The target is NGG1p interacting factor NIF3, a bacterial protein whose sequence here may cover only one domain.

Target sequence: MSGSNKVKVWLTCPETHSEKLRMAIGDAGIGQIGNYSHCSFVTKGKGYFKPNNKADPHSGQKGKLEEVDEVVIEFVCEKEQIPLLKQIVEDNHPYEEVALDIFPLLNI

Starting binder, a nanobody numbered sequentially from its first residue: DVQLVESGGGLVQPGGSLRLSCAASESSFGDGPNAWYRQGPGEQRELVAVITATGKPYYADSVKGRFTISRDNAKNMVYLLMSNLRPEDTAVYYCNRNFSGPWGQGTQVTVSS

Folding the sequences together gives this model.
Amino acid sequence: MSGSNKVKVWLTCPETHSEKLRMAIGDAGIGQIGNYSHCSFVTKGKGYFKPNNKADPHSGQKGKLEEVDEVVIEFVCEKEQIPLLKQIVEDNHPYEEVALDIFPLLNI
Amino acid sequence: DVQLVESGGGLVQPGGSLRLSCAASESSFGDGPNAWYRQGPGEQRELVAVITATGKPYYADSVKGRFTISRDNAKNMVYLLMSNLRPEDTAVYYCNRNFSGPWGQGTQVTVSS
Repeated sequence: MSGSNKVKVWLTCPETHSEKLRMAIGDAGIGQIGNYSHCSFVTKGKGYFKPNNKADPHSGQKGKLEEVDEVVIEFVCEKEQIPLLKQIVEDNHPYEEVALDIFPLLNI
Repeated sequence: DVQLVESGGGLVQPGGSLRLSCAASESSFGDGPNAWYRQGPGEQRELVAVITATGKPYYADSVKGRFTISRDNAKNMVYLLMSNLRPEDTAVYYCNRNFSGPWGQGTQVTVSS
């Protein structure tokens, strides 16, 4: 139980919503390093997925492999901020299911 | 040095209301977010509400619809209006500026049937 109270967050977001989501995260106080706010790292890439019959139609065609221009947004937050982060993602992310991965950090 | 002093706690019946206050020393308000946390007996500290520098509020699911966070920059005050209180809201409540700094002493809220 002696790990850091901080976690690394890795999430994907369509390029079209990247700035909105990044700003909402920073405005809420997530992603602070020392005296700097709104800290994150963004990587451009391609997302691939195949919606099943229960998926939202906005995610492409059911049963067809889709390719979407996406970014990965990476930042650090406190464990206590995770529920806040989930609300921000729900409010600002267009997908019904979001790739949102959270990694524990060592206490250094 | 920013000093934060919480006040407004007390004993209240279930269904009752309280308004917590957080007074800041002479630092500027609105530079970053303000938050309320709580810690119940034997529990970990929990983030309850956040107000951003632009005034947008966020709430834990357990308090959404019952609690309202607000800020008065002219008075250097942050508030938490708590309505329809439940026994599980019993905790020491702490305010925080910009998710940093030292914690204050907090203010005790006890909801007792």

Every structure and every binding outcome described here was computed by a model; none was measured.

The first design carried two neighboring substitutions in the second binding loop (CDR2), Tyr58→Leu and Tyr59→Ser. In the starting binder, Tyr58 lay against the target's Leu84, Gln87 and Ile88, while the backbone of Tyr59 hydrogen-bonded to Gln87. The model said that the pair weakened the interface with the target. Leu58 still met Leu84 and Ile88 but no longer Gln87, and Ser59 only grazed Gln87. Leucine is smaller than tyrosine and lacks its aromatic ring, which may explain part of the loss, though the two changes were not separated.

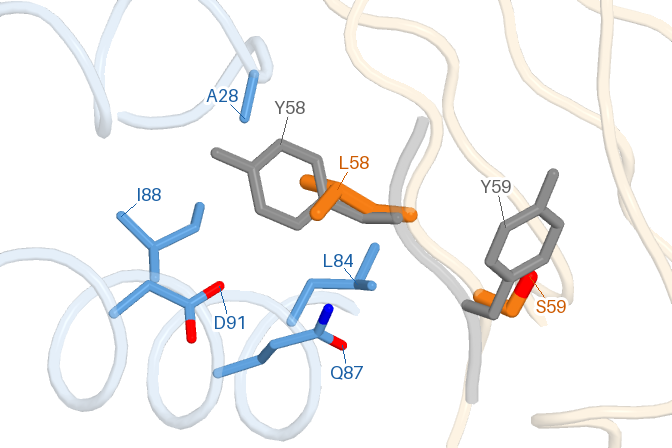
Tyr58→Leu and Tyr59→Ser near target residues Leu84, Gln87 and Ile88, with the old side chains in gray, the new ones in orange and the target's residues in blue. In every panel, a dashed line is a polar contact in that particular model; some don't hold up in repeat predictions, and the text doesn't count them.

The next design combined Lys56→Gly with Tyr58→Arg, both in CDR2 and both made on the unchanged starting binder. Lys56 had only a slight contact with the target's Asp91; Tyr58 covered Leu84, Gln87 and Ile88. With both substitutions, the predicted affinity of the binder for the target fell sharply. The model did not settle on a binding pose, so no new contacts can be read. A likely factor is that arginine put a charge where an aromatic ring had rested on the nonpolar Leu84 and Ile88.

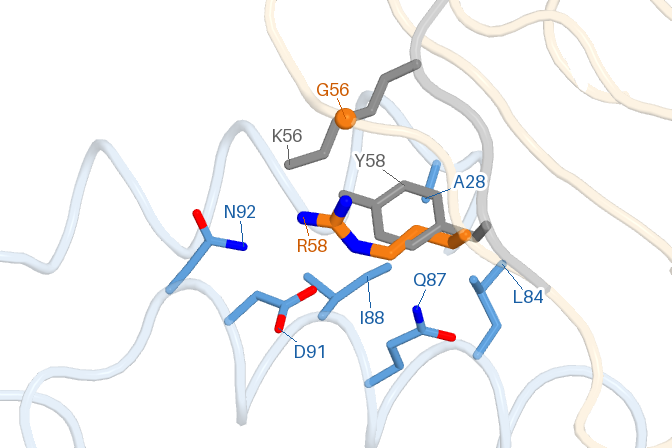
Lys56→Gly and Tyr58→Arg near target residues Leu84, Gln87, Ile88 and Asp91.

Tyr58→Gln was then paired with Asn98→Thr in the third binding loop (CDR3). Tyr58 had its usual contacts with Leu84, Gln87 and Ile88, and Asn98 hydrogen-bonded to the target's Gln32 through both its backbone and its side chain. The pair, compared with the baseline, was predicted to reduce affinity for the target by a wide margin. Again the modelled complex was too uncertain to show what the new residues did. Glutamine is polar and has no ring, so it probably replaced tyrosine poorly, but the share owed to Asn98→Thr is unknown.

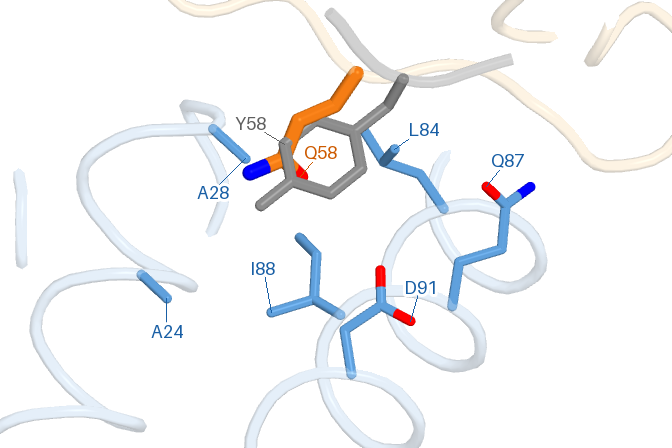
Tyr58→Gln near target residues Leu84, Gln87, Ile88 and Asp91.

A further design joined Ala53→Glu in CDR2 to Asn98→Gln in CDR3. Ala53 had only brushed the target's Asp27, while Asn98 held its hydrogen bonds to Gln32. Carrying both substitutions, the binder was predicted to form a stronger interaction with the target than the baseline did. Glu53 now rested against Asp27 and shared a backbone-to-backbone hydrogen bond with it, despite the like charges of the two side chains. Gln98 kept only a faint contact with Gln32, and Pro33 lost its contact with Gly29. The larger residue at position 53 may have helped by adding contact, but the gain belongs to the pair. Both substitutions passed into the new baseline.

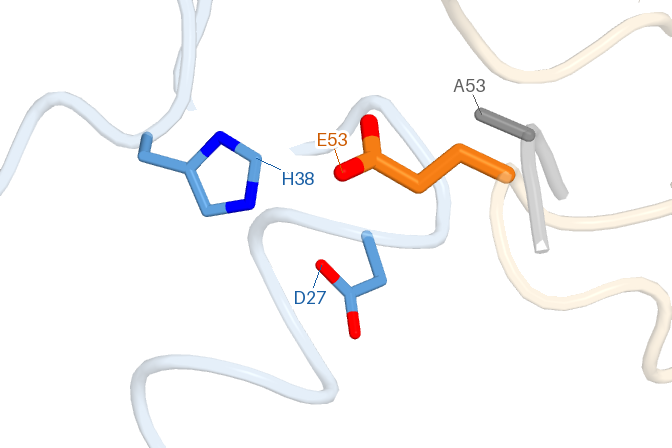
Ala53→Glu near target residues Asp27 and His38.

On this new baseline, Val50→Ile in CDR2 was tried with Phe99→Met in CDR3. Val50 touched the target's Leu84, whereas Phe99 had no lasting contact with the target. The model said that these substitutions weakened the interface with the target. Ile50 still met Leu84, Met99 reached Glu80 and Gln81, and Pro33 regained Gly29. The contacts therefore do not explain the decline, a reminder that more contacts need not mean stronger predicted binding.

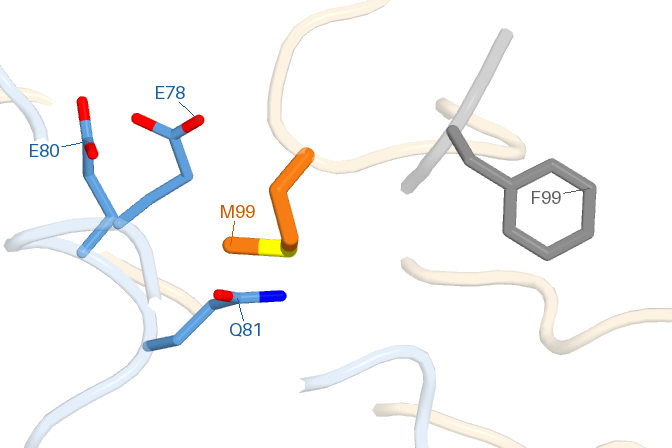
Phe99→Met near target residues Glu78, Glu80 and Gln81, with the old binder laid onto the new pose.

Two CDR2 substitutions followed, Glu53→Asp and Tyr59→Arg. Glu53 contacted Asp27 and shared the backbone hydrogen bond with it; the backbone of Tyr59 bonded to Gln87. With these changes, the binder's predicted affinity for the target fell. Arg59 preserved the backbone bond to Gln87, but Asp53 lost both the hydrogen bond and the close contact with Asp27, leaving only the nearby like charge. Aspartate's shorter side chain may account for the lost contact, though Arg59 could also have contributed.

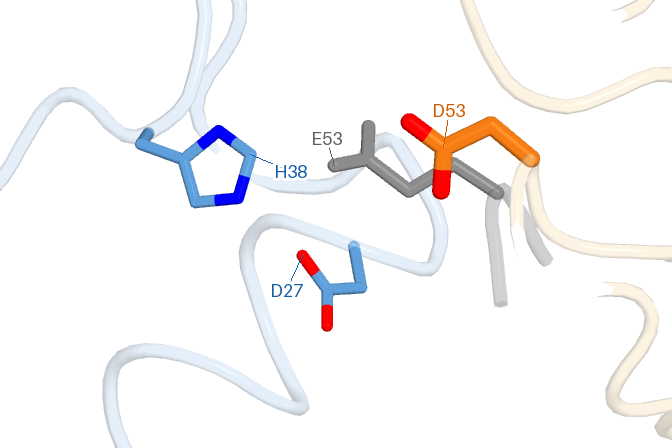
Glu53→Asp near target residues Asp27 and His38.

Lys56→Ser was tested alone. In the baseline, Lys56 formed a salt bridge with the target's Asp91. The substitution, compared with the baseline, was predicted to reduce affinity for the target. Ser56 made no lasting contact. Serine carries no charge and so cannot replace the salt bridge, which is the simplest likely reason for the decline.

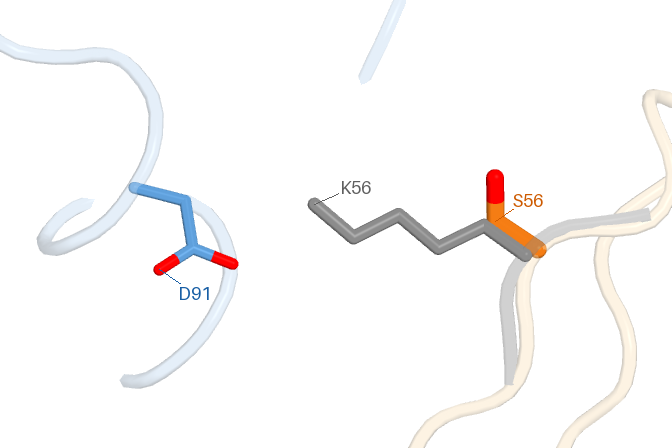
Lys56→Ser near target residue Asp91.

Glu53→Ala, which restored the original residue, was combined with Phe99→Pro. Glu53 had its contact and backbone bond with Asp27, and Phe99 had no steady partner. Carrying both, the binder was predicted to form an interaction with the target that matched the baseline's. Ala53 lost its hold on Asp27, Thr52 lost Ala28, and the salt bridge between Lys56 and Asp91 disappeared. In return, Pro99 met Glu78 and Gln81, and Gln98 met Gln32. These gains may have offset the losses; with no clear advantage, the baseline was kept.

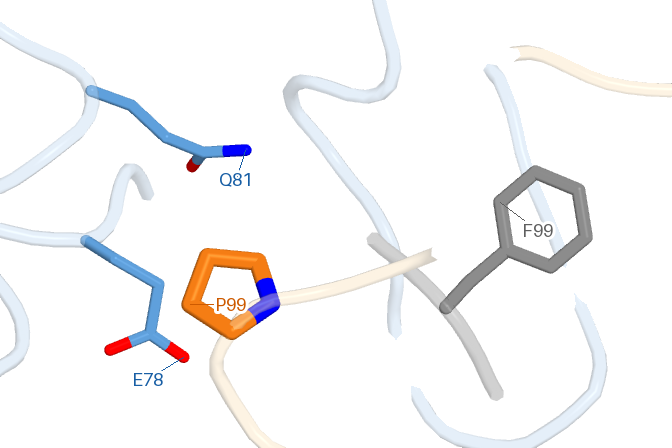
Phe99→Pro near target residues Glu78 and Gln81, with the old binder laid onto the new pose.

Thr52→Ser and Tyr58→Leu changed CDR2 at two points. Thr52 touched Asp27 and Ala28. Tyr58 touched Leu84, Gln87 and Ile88, and in this baseline also hydrogen-bonded to Asp91. The model said that the pair greatly weakened the interface with the target. No dependable pose emerged from which to read new contacts. Leucine cannot form tyrosine's side-chain hydrogen bond, a plausible contributor, while the effect of the smaller serine cannot be separated.

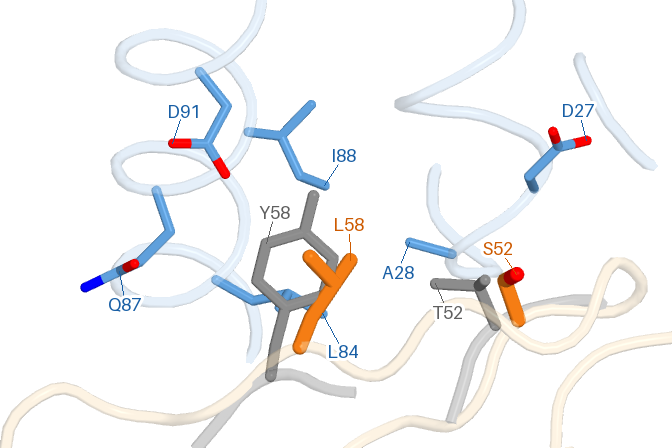
Thr52→Ser and Tyr58→Leu near target residues Asp27, Ala28, Leu84, Gln87, Ile88 and Asp91.

Tyr58→His gave a view of position 58 by itself. The tyrosine it replaced spanned Leu84, Gln87 and Ile88 and bonded to Asp91. With this substitution, the predicted affinity of the binder for the target fell. His58 kept only Leu84. Histidine is also aromatic, but it is smaller and more polar, and that probably left it unable to cover the same surface.

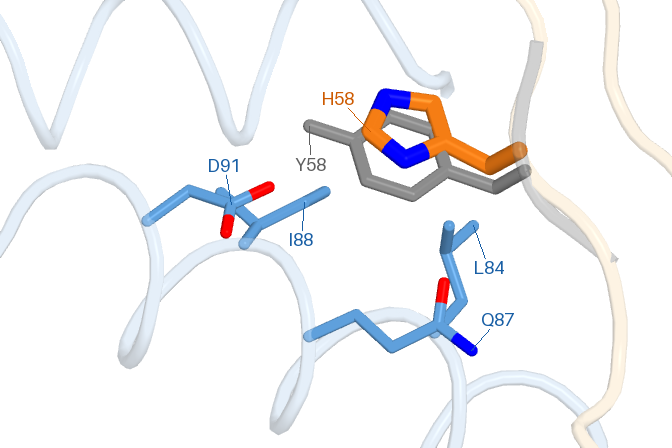
Tyr58→His near target residues Leu84, Gln87, Ile88 and Asp91.

Pro33→Val, in the first binding loop (CDR1), was joined to Tyr58→Asn. Pro33 lay against the target's Ala28, and Tyr58 had the same broad set of contacts as before. The two substitutions, compared with the baseline, were predicted to reduce affinity for the target severely. The predicted placement was too unsure to interpret in detail. Asparagine is small and polar, a likely poor match for Leu84 and Ile88, but the part played by valine remains open.

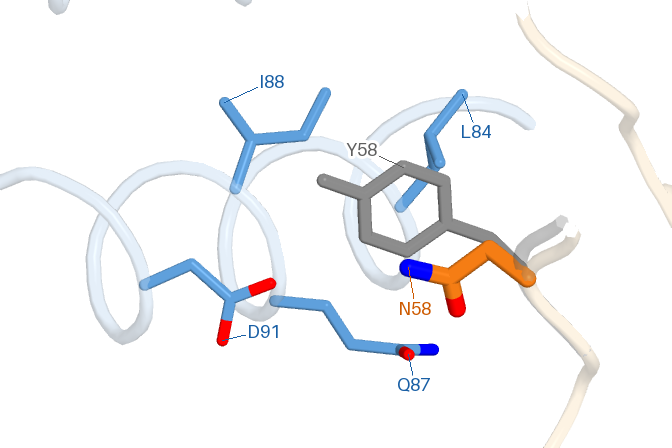
Tyr58→Asn near target residues Leu84, Gln87, Ile88 and Asp91, with the variant laid onto the earlier design's pose.

Two phenylalanines were introduced together, Val50→Phe in CDR2 and Ser100→Phe in CDR3. Val50 contacted Leu84; Ser100 had no steady contact with the target. Carrying both, the binder was predicted to form a far weaker interaction with the target than the baseline did. The model gave no trustworthy arrangement of the complex. Phenylalanine is much larger than either residue it replaced, so crowding is a reasonable suspicion, but it cannot be assigned to one position.

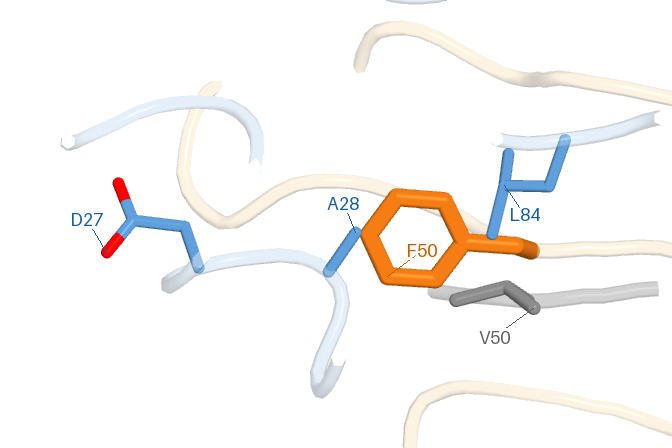
Val50→Phe near target residues Asp27, Ala28 and Leu84.

Glu53→Lys reversed the charge at position 53, where glutamate contacted Asp27 and shared a backbone hydrogen bond with it. The model said that the substitution weakened the interface with the target. Lys53 made no steady contact. Opposite charges might have been expected to attract, yet no salt bridge to Asp27 appeared; the contacts show what was lost, but not why.

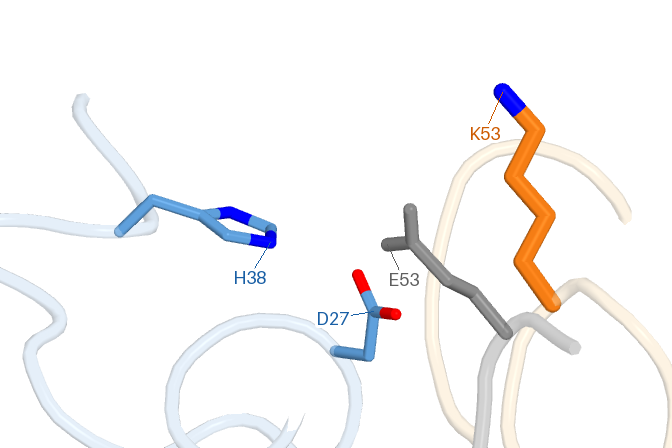
Glu53→Lys near target residues Asp27 and His38.

Val50→Met and Tyr59→Leu were then made together. Val50 rested on Leu84, and the backbone of Tyr59 hydrogen-bonded to Gln87. With both substitutions, the binder's predicted affinity for the target dropped steeply. No reliable pose was found. Methionine is longer and more flexible than valine and may have suited the site near Leu84 less well, but the change at position 59 clouds that reading.

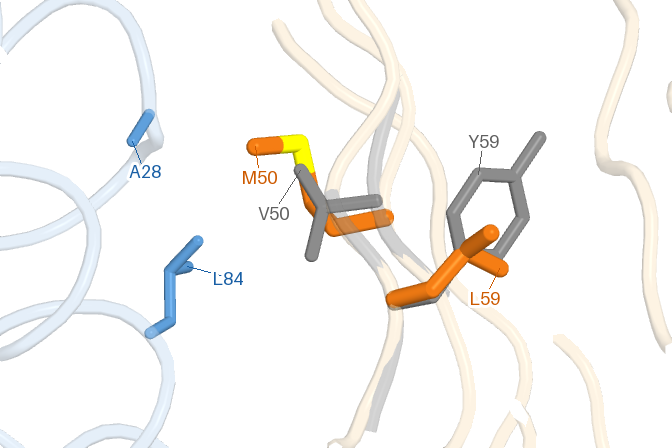
Val50→Met and Tyr59→Leu near target residues Ala28 and Leu84.

Pro33→Ala, made alone, replaced a proline that touched Ala28. The substitution, compared with the baseline, was predicted to enhance affinity for the target. Ala33 kept the contact with Ala28. Elsewhere, the side chain of Gln98 gained a hydrogen bond to the backbone of Ala28, and Phe99 now met Glu78 and Glu80. The smaller alanine may have let neighboring residues settle more favorably. Pro33→Ala joined Ala53→Glu and Asn98→Gln in the baseline.

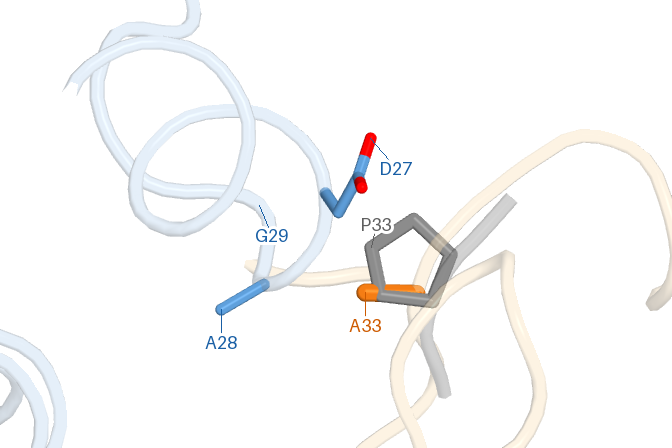
Pro33→Ala near target residues Asp27, Ala28 and Gly29.

Val50→Phe returned, this time with Gln98→Leu. Val50 still contacted Leu84, while Gln98 touched Gly29 and used its side chain to hydrogen-bond to the backbone of Ala28. Carrying the pair, the binder was predicted to form a much weaker interaction with the target than the baseline did. The resulting pose was not dependable. Leucine's side chain cannot hydrogen-bond, so that link would be lost, while the bulk of Phe50 may also have contributed.

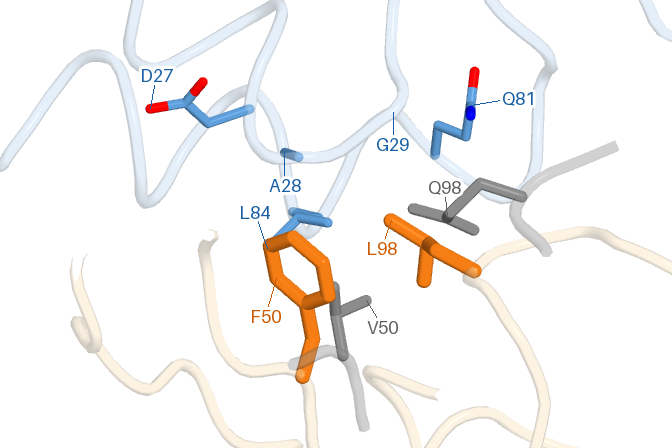
Val50→Phe and Gln98→Leu near target residues Ala28, Gly29, Gln81 and Leu84.

Lys56→Tyr replaced the lysine that formed the salt bridge with Asp91. The model said that this single substitution greatly weakened the interface with the target. Tyr56 made only marginal contact with Asp91. In CDR3, Gln98 exchanged its bond to Ala28 for contact with Gln32, Phe99 lost Gln81, and Ser100 lost Gln32. Tyrosine has no positive charge to pair with Asp91, which probably explains at least part of the drop.

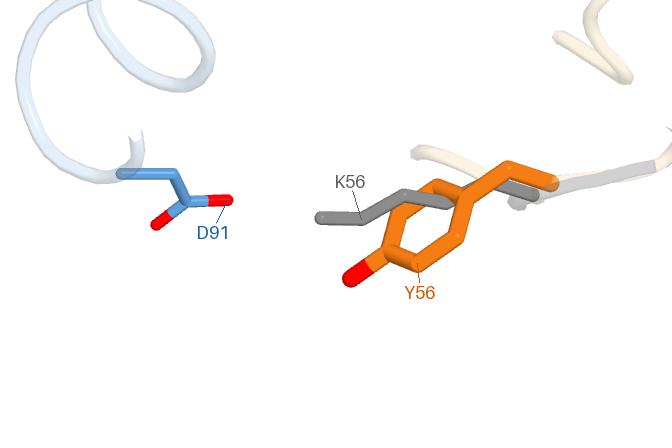
Lys56→Tyr near target residue Asp91.

Thr52→Leu and Tyr59→Glu were tested as a pair. Thr52 touched Asp27 and Ala28, and the backbone of Tyr59 bonded to Gln87. With these substitutions, the predicted affinity of the binder for the target fell sharply. Yet Leu52 kept both contacts and Glu59 kept the backbone bond; the only listed loss was between Ser100 and Gln32. The contacts do not account for so large a decline.

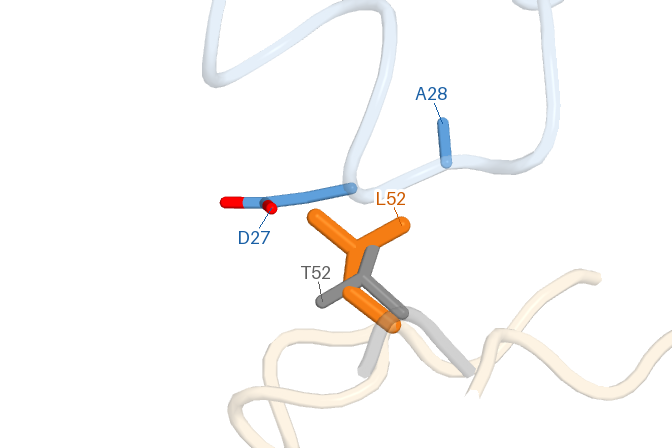
Thr52→Leu near target residues Asp27 and Ala28.

Glu53→Gln removed the charge at position 53 while keeping a side chain of similar size. Glu53 had contacted Asp27 and shared the backbone hydrogen bond. The substitution, compared with the baseline, was predicted to reduce affinity for the target. Gln53 retained both interactions, but the salt bridge between the binder's Arg45 and the target's Glu80 was lost, as were Gln98's bond to Ala28 and Phe99's contact with Glu78. Gln98 bonded to Gln32 instead. The weakening may therefore reflect these wider changes more than any direct loss at position 53.

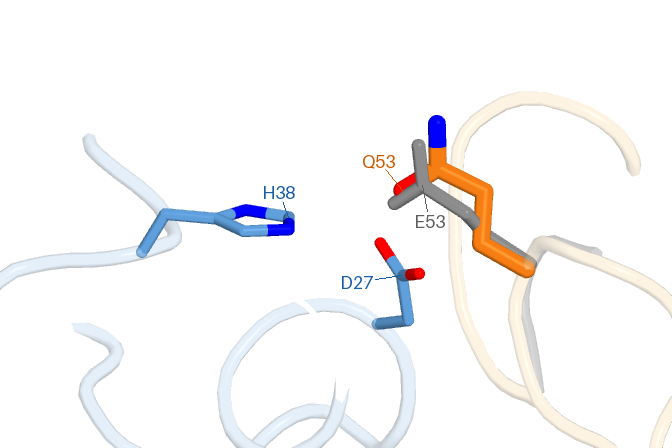
Glu53→Gln near target residues Asp27 and His38.

The best design overall was thus the baseline carrying Pro33→Ala, Ala53→Glu and Asn98→Gln, with a predicted affinity far above that of the starting binder.

Final binder sequence: DVQLVESGGGLVQPGGSLRLSCAASESSFGDGANAWYRQGPGEQRELVAVITETGKPYYADSVKGRFTISRDNAKNMVYLLMSNLRPEDTAVYYCNRQFSGPWGQGTQVTVSS

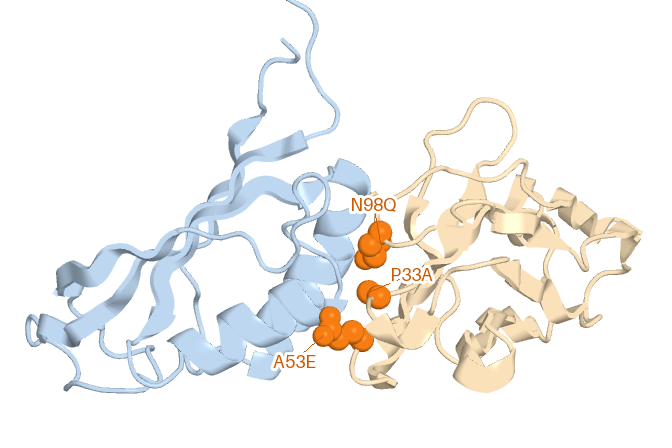
The whole final complex, with the target in pale blue, the binder in pale orange and the side chains that differ from the start shown as orange spheres.

For this target, the predictions favor a broad aromatic residue at position 58, where tyrosine covers Leu84, Gln87 and Ile88. Histidine alone was weaker there, and leucine, arginine, glutamine and asparagine all appeared in weaker pairs. Position 56 calls for a positive charge facing Asp91; lysine outperformed serine and tyrosine in single tests, and glycine fared badly in a pair. At position 33, small alanine was favored over proline, while valine was seen only in a failing pair.

Glutamate is the favored choice at position 53, although the reason is unsettled: aspartate, lysine and glutamine accompanied weaker predictions, but alanine with Pro99 held level. Valine at position 50 is best kept against Leu84, since isoleucine, methionine and phenylalanine all appeared in weaker designs, though never alone. Thr52 and Tyr59 also merit caution, again on paired evidence only. At position 98, glutamine can bond to the backbone of Ala28, and a nonpolar replacement is a risk. Phe99 reaches Glu78, Glu80 and Gln81 in the final design, but its own importance was never isolated. Above all, the predictions advise against trading away Tyr58's broad surface or Lys56's charge.